Tuning a minibinder against an Escherichia coli prophage protein

The target is a putative prophage protein from Escherichia coli.

Target sequence: MYQFSENVPKYINAYRFIVWNGLHGVTELDLLDECHVISGRNYLTEIEREAHITLRRRKFDNVYGGQHSRYYIECQEDMLKAINLANRKYSGAFTKADIIELKRMYPKRTIAAKVDQCRRRLTRAVMRLVSCRRSGRRSHWGERGA

Starting binder sequence: DPELREVARLLEKMEKANEDADLEMSVDYTERILDIFENGTSDDIALQHRLIDRLERLIDELEEKVEEAENQ

A model of the two together, with the target as the first chain:
């Protein structure tokens, strides 16, 4: 669970906040409010660059009329890469217990990957079903195209 | 979230179609669920994961039913 600490550098609080809340999404405003960092986007892009991951983005309008992005960590692999980066920069930024808990929170695959695989499975199932129905009607190639 | 509420409703119908071995209807419900995910705008990622995980299990059942039909 994320908890702000005065005993670590602000950027470590930002990394911890991003990873603990990445599945639900993190904004620059969240980082300002919870981690007291003004340029929170810099840590998000630093994670992308240095951990070699792509954070999913959704744009939204805030109550002040400006546009902001919400950034997501979508899967365990990306979460672990972000953790490894944080721990390289600051020993113990995430403990073994933190990692175990975060692995339980993060799915192994992204929504897009799951949806794509389900679509492929459906396509194969449809082809098998059509073939099965045609074989069960021996004169089936004369059917009306219904 | 109306998108994801509709997914949940379709999952219930798909589950019933599988139970009844109505494979054509199960396919139709699956198609409609996937269309929602592919065109969706929901930002509730955690709920989306839970719903797609249920869909994967229901596709497991659909595939089993298709295999049974092929072997008859």
């Amino acid at each position: 669970m994320y908890q702000f600490s005065e005993n670590v550098p602000k950027y470590i609080n930002a990394y911890r906040f991003i990873v603990w809340n990445g599945l639900h999404g993190v904004t620059e405003l969240d980082l300002l409010d919870e981690c007291h960092v003004i340029s929170g986007r810099n840590y998000l892009t630093e994670i992308e660059r240095e951990a070699h991951i792509t954070l999913r983005r959704r744009k939204f309008d805030n109550v002040y009329g400006g546009q902001h992005s919400r950034y997501y960590i979508e899967c365990q692999e990306d979460m672990l890469k972000a953790i490894n980066l944080a721990n390289r920069k600051y020993s113990g930024a995430f403990t073994k217990a933190d990692i175990i808990e975060l692995k339980r929170m993060y799915p192994k695959r992204t929504i897009a990957a799951k949806v794509d695989q389900c679509r492929r499975r459906l396509t194969r199932a449809v082809m098998r079903l059509v073939s099965c129905r045609r074989s069960g009607r021996r004169s089936h190639w004369g059917e009306r195209g219904a | 979230d109306p998108e994801l509420r509709e997914v949940a409703r379709l999952l219930e119908k798909m589950e019933k179609a599988n139970e009844d071995a109505d494979l054509e209807m199960s396919v139709d419900y699956t198609e409609r669920i996937l269309d929602i995910f592919e065109n969706g705008t929901s930002d509730d990622i955690a709920l989306q994961h839970r719903l797609i995980d249920r869909l994967e299990r229901l596709i497991d059942e659909l595939e089993e039913k298709v295999e049974e039909a092929e072997n008859q």

All structures and binding effects here are computed, and would take experiments to confirm.

The first design makes the substitution P2K in binder helix 1, where the proline has no lasting contact with the target. The predicted effect is neutral. The lysine finds no partner either, and the starting sequence remains the running best.

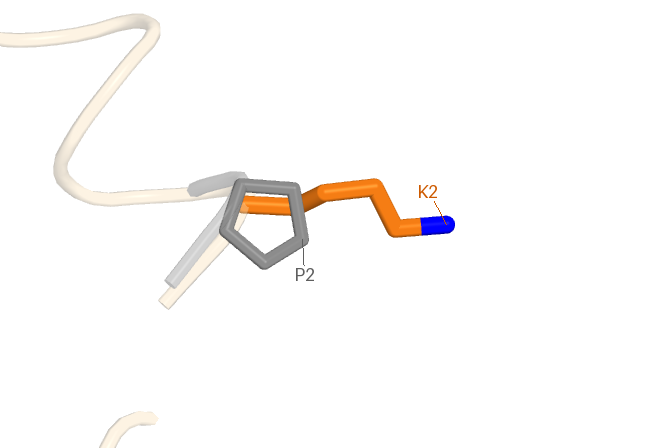
P2K, with no target residue near enough to draw; close-ups show old side chains in gray, new ones in orange and target residues in blue. Throughout, dashed lines are the polar contacts of just the one model drawn; the discussion ignores those that don't recur across predictions.

I59N replaces a helix 3 isoleucine that rests against target C118 and R121. Predicted affinity holds steady. Asparagine still meets R121, while C118 loses contact with binder positions 52, 56 and 59, so some of this packing seems dispensable. The running best keeps I59.

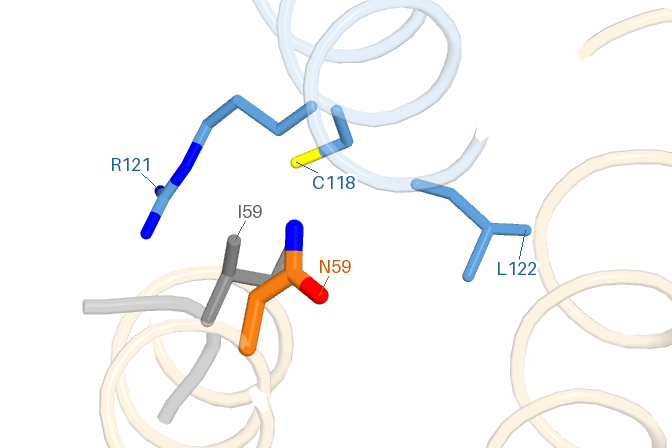
I59N beside target C118, R121 and L122.

A46I enlarges a helix 3 alanine that only grazes target H24. Predicted affinity rises, making this the running best. Isoleucine settles against target L23 and H24, and the backbone of binder S42 gains a hydrogen bond to target R56. The larger hydrophobic side chain probably covers surface that alanine cannot reach.

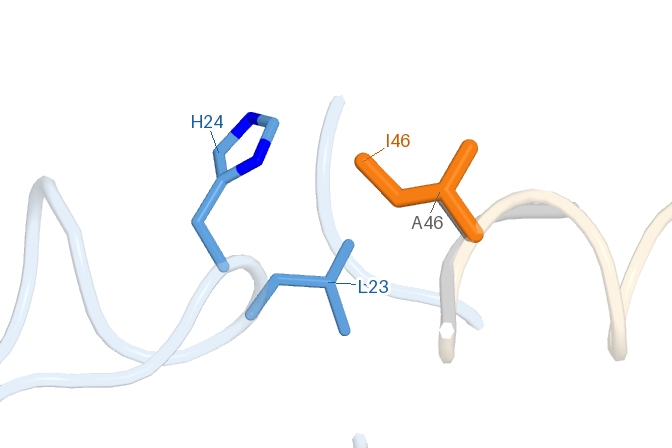
A46I with target L23 and H24.

In helix 2, E31K reverses the charge of a glutamate that forms a salt bridge with target R119 and touches target L122. Predicted affinity is about the same. Lysine gives up the bridge but still lies against L122, suggesting that this charge pair adds little. The substitution is not kept.

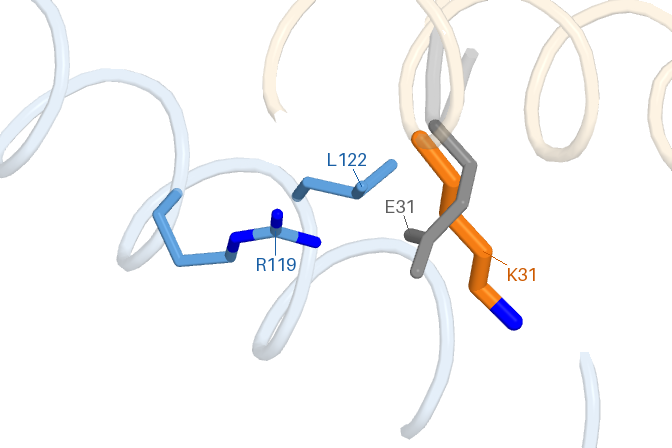
E31K near target R119 and L122.

E67Q removes the charge from a helix 3 glutamate that brushes target R128. The predicted effect is neutral, and E67 stays. Glutamine makes the same glancing contact, as might be expected at the margin of an interface.

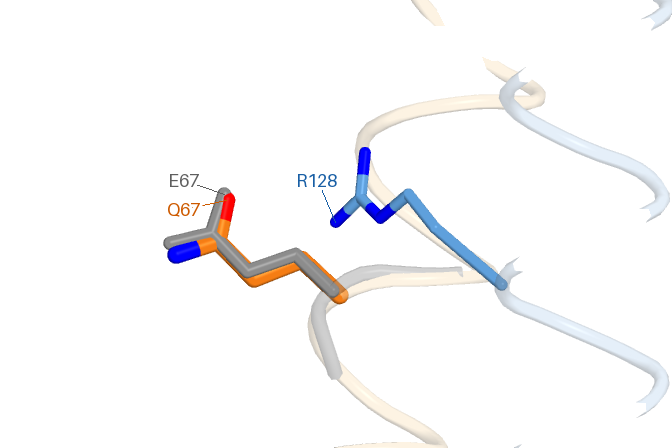
E67Q next to target R128.

The next design combines V27K in helix 2 with I59V and E63R in helix 3. Binder V27 sits against target L122 and V126, I59 touches target C118 and R121, and E63 forms a salt bridge with that arginine. Predicted affinity falls sharply, and all three are dropped. The binder shifts on the target: K27 only skims V126, V59 meets L122 instead, and R63 has no stable partner. Putting a charge on a hydrophobic patch and facing one arginine with another could both be costly, but their effects cannot be separated here.

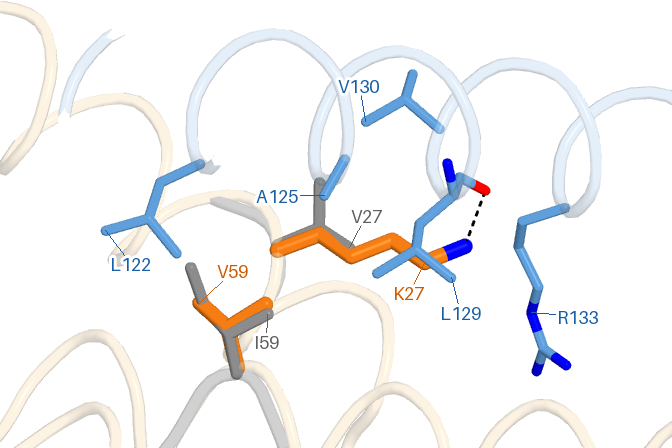
V27K and I59V, with the old binder overlaid on the new pose, near target L122, A125, L129, V130 and R133.

E24D and E31L in helix 2 come together with Q48E in helix 3. Beforehand, E24 touches target L129 and pairs with target R133, E31 contacts target R119 and L122, and Q48 leans on target I111. The predicted effect is positive, and all three enter the running best. D24 keeps only the R133 salt bridge, L31 keeps only the L122 contact, and E48 adds a salt bridge to target R56 while staying against I111. The new bridge and the hydrophobic match at position 31 are both plausible contributors.

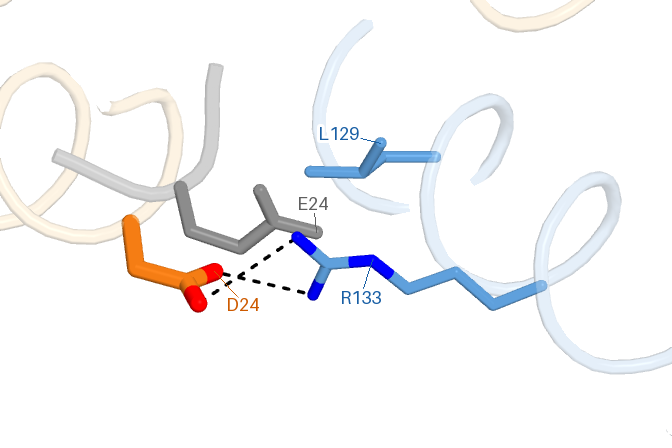
E24D with target L129 and R133.

D24E restores the original glutamate in place of the aspartate paired with target R133. Predicted affinity hardly moves, so D24 stays. Glutamate holds the bridge and regains target L129 without evident benefit. The previous gain therefore probably comes from E31L, Q48E or both.

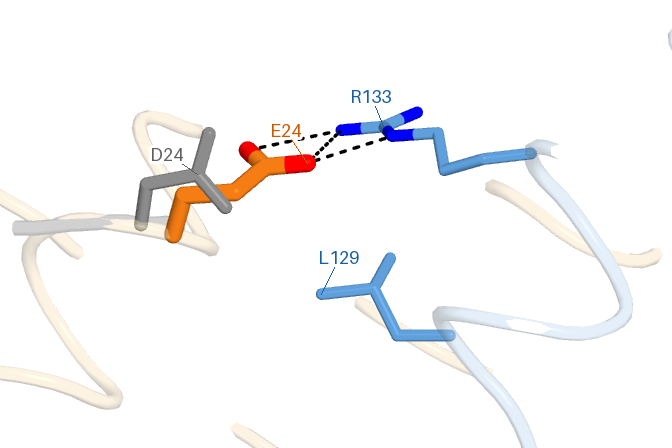
D24E alongside target L129 and R133.

Another design joins V27A, I52F and D53E. Binder V27 contacts target L122 and V126; in helix 3, I52 lies among target K114, V115 and C118, and D53 forms a salt bridge with K114. Predicted affinity falls, and the running best is unchanged. Alanine scarcely reaches the valine's partners, and E53 loses the bridge. F52 adds target I111, but binder F37 and E38 come away from V115. Thinner packing, crowding by the ring or the missing bridge could each be responsible.

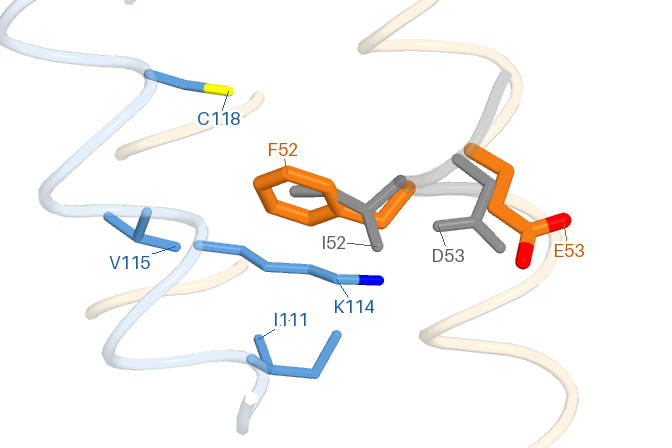
I52F and D53E among target I111, K114, V115 and C118.

I45L changes a residue early in helix 3 that nestles against target L23, R56 and Y72. Predicted affinity rises, and L45 joins the running best. Leucine keeps those neighbors and also reaches target I111. The two side chains are the same size but branch at different carbons, so the gain likely reflects a better fit of shape.

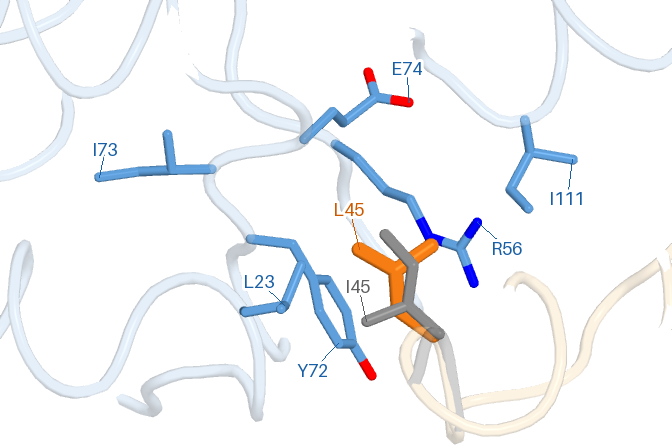
I45L surrounded by target L23, R56, Y72, I73, E74 and I111.

S42E alters the loop before helix 3, where the serine's backbone hydrogen bonds to target R56 and R58. Here the predicted effect is negative, and serine is retained. Glutamate lies against R58 without forming a salt bridge, and its backbone bonds to target Y72 instead. A side chain can influence how a loop sits, which may be why the original backbone bonds disappear.

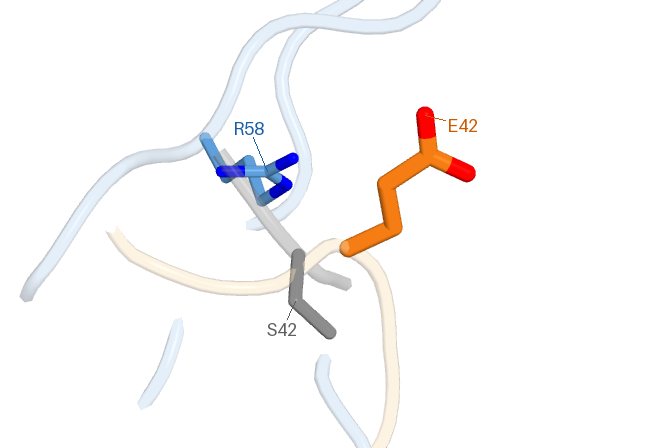
S42E beside target R58.

L45F, I46V and E56N all lie in helix 3. Binder L45 touches target L23, R56, Y72 and I111, I46 covers target L23 and H24, and E56 pairs with target R109 while touching target C118. Predicted affinity falls steeply, so none is kept. F45 loses L23 and I111, V46 loses H24, and N56 trades the salt bridge for hydrogen bonds to target R121. A poorer fit around target L23 is a reasonable suspect, though the lost charge may matter too.

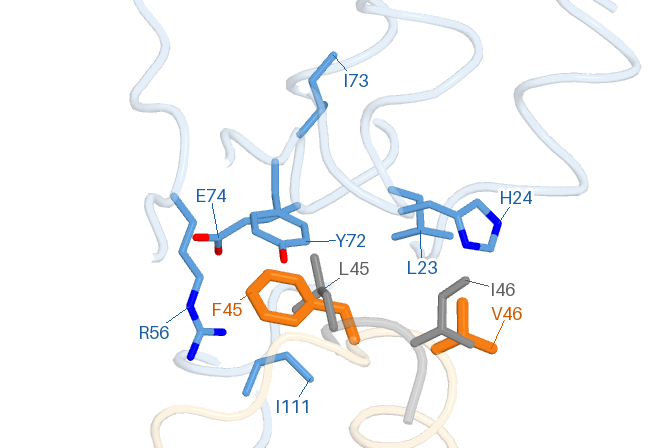
L45F and I46V with target residues including L23, H24, R56, Y72 and I111.

E63D shortens the helix 3 glutamate that pairs with target R121. The predicted effect is strongly negative, and E63 stays. Aspartate still makes the salt bridge, so the local contacts do not explain the drop. Farther away, binder S42 loses its bonds to target R56 and R58, and binder L34 leaves target V115. Perhaps holding the bridge with a shorter side chain strains the fit elsewhere.

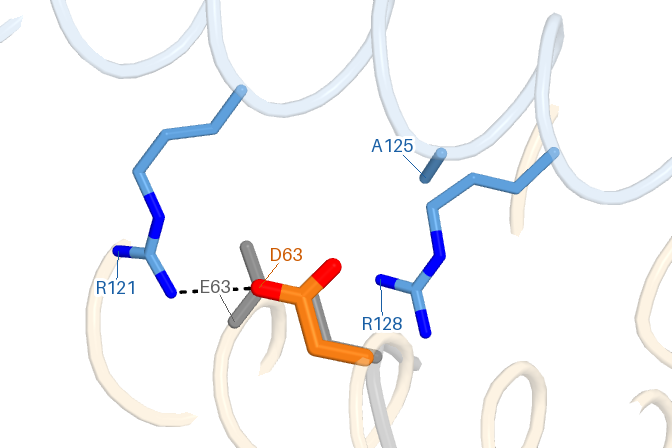
E63D near target R121, A125 and R128.

H49R replaces a helix 3 histidine that is tucked among target P107, T110, I111 and K114 and hydrogen bonds to the lysine. Predicted affinity falls by a wide margin. Arginine reaches the backbone of target E74 and keeps P107 and I111, but loses T110 and K114. A compact ring probably suits this site better than a long, positive side chain beside a lysine. The running best keeps H49.

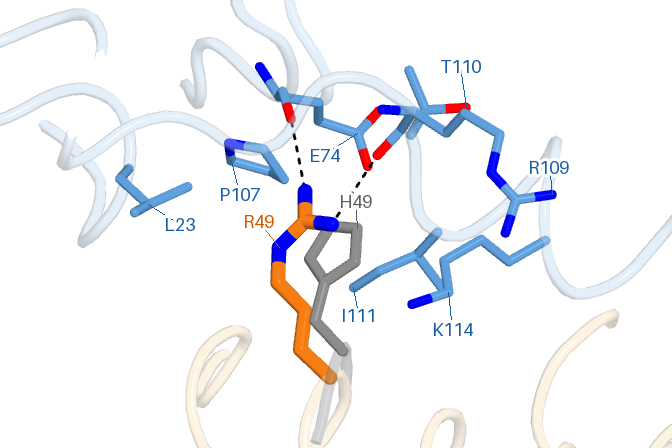
H49R amid target residues including E74, P107, T110, I111 and K114.

E48D trims a carbon from the glutamate that bridges to target R56 and rests on target I111. The predicted effect is large and negative, leaving E48 in place. Aspartate loses the bridge and hardly reaches I111. The neighboring binder loop also changes partners: S42 releases target R56 and R58, while D43 pairs with R58. Since the charge is unchanged, reach appears to matter here.

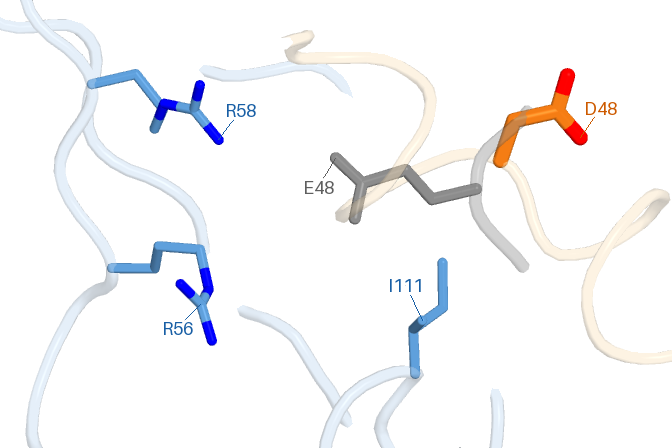
E48D with target R56, R58 and I111.

Back in helix 2, T30L enlarges a threonine that touches target L122. Predicted affinity falls, and the substitution is set aside. Leucine still meets L122, but binder V27 loses that contact and binder L34 gains it while leaving target V115. The extra bulk seems to disturb its neighbors' packing.

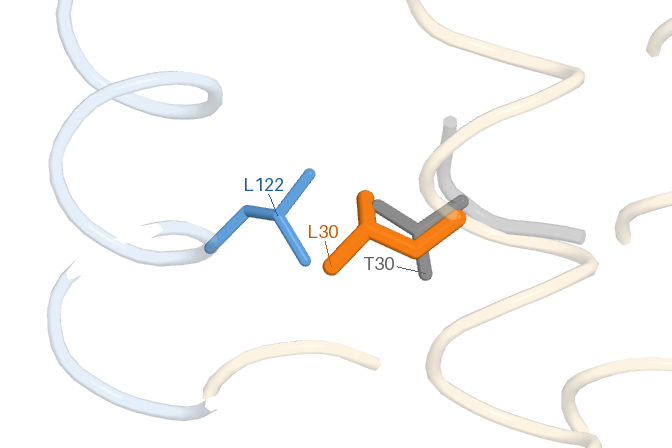
T30L next to target L122.

E38L replaces a helix 2 glutamate that lies against target V115 and forms a salt bridge with target R119. Predicted affinity is essentially unchanged, and E38 remains. Leucine only brushes R119, and binder D35 loses its own bridge to that arginine. As at position 31, pairing with R119 appears to contribute little.

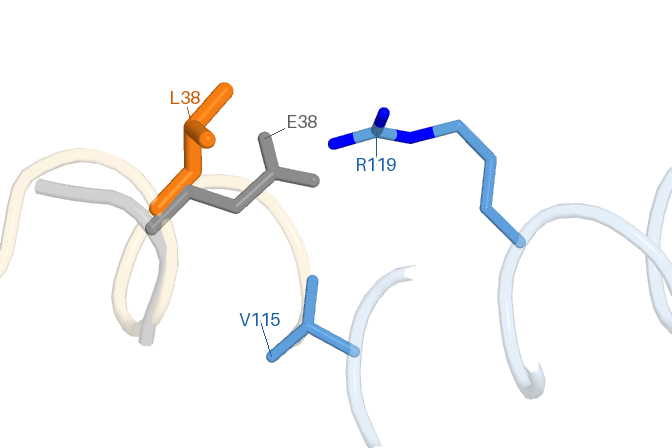
E38L near target V115 and R119.

The best design overall carries E24D, E31L, I45L, A46I and Q48E. Its predicted affinity is far above that of the start, and its interface is modelled with confidence.

Final binder sequence: DPELREVARLLEKMEKANEDADLDMSVDYTLRILDIFENGTSDDLILEHRLIDRLERLIDELEEKVEEAENQ

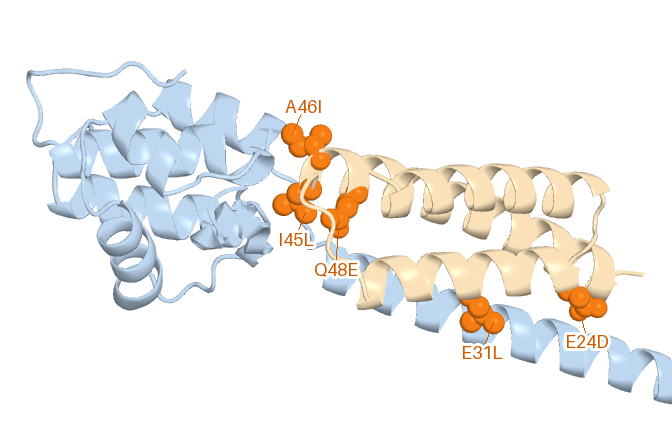
The final complex, with the target in pale blue, the binder in pale orange and side chains that differ from the start as orange spheres.

The predictions favor a close fit at the start of binder helix 3. That means leucine at 45 against target L23, R56, Y72 and I111, isoleucine at 46 over target L23 and H24, a glutamate at 48 long enough to reach target R56, and histidine at 49 beside target K114. In the preceding loop, serine at 42 is preferred to glutamate, with its backbone bonded to target R56 and R58.

Along the target helix bearing L122 and V126, the favored binder presents valine at 27, threonine at 30 and leucine at 31, with acids at 53, 56 and 63 facing target K114, R109 and R121. Threonine at 30 and glutamate at 63 are supported by single substitutions, while the other choices rest on combined ones. Binder positions 2, 24, 38 and 67 tolerate the alternatives tried, as 59 does asparagine, and individual salt bridges to target R119 look optional.

The predictions argue against shortening the glutamates at 48 and 63, or placing arginine at 49 or leucine at 30. Even on this arginine-rich surface, they favor side chains chosen for length and shape as well as charge.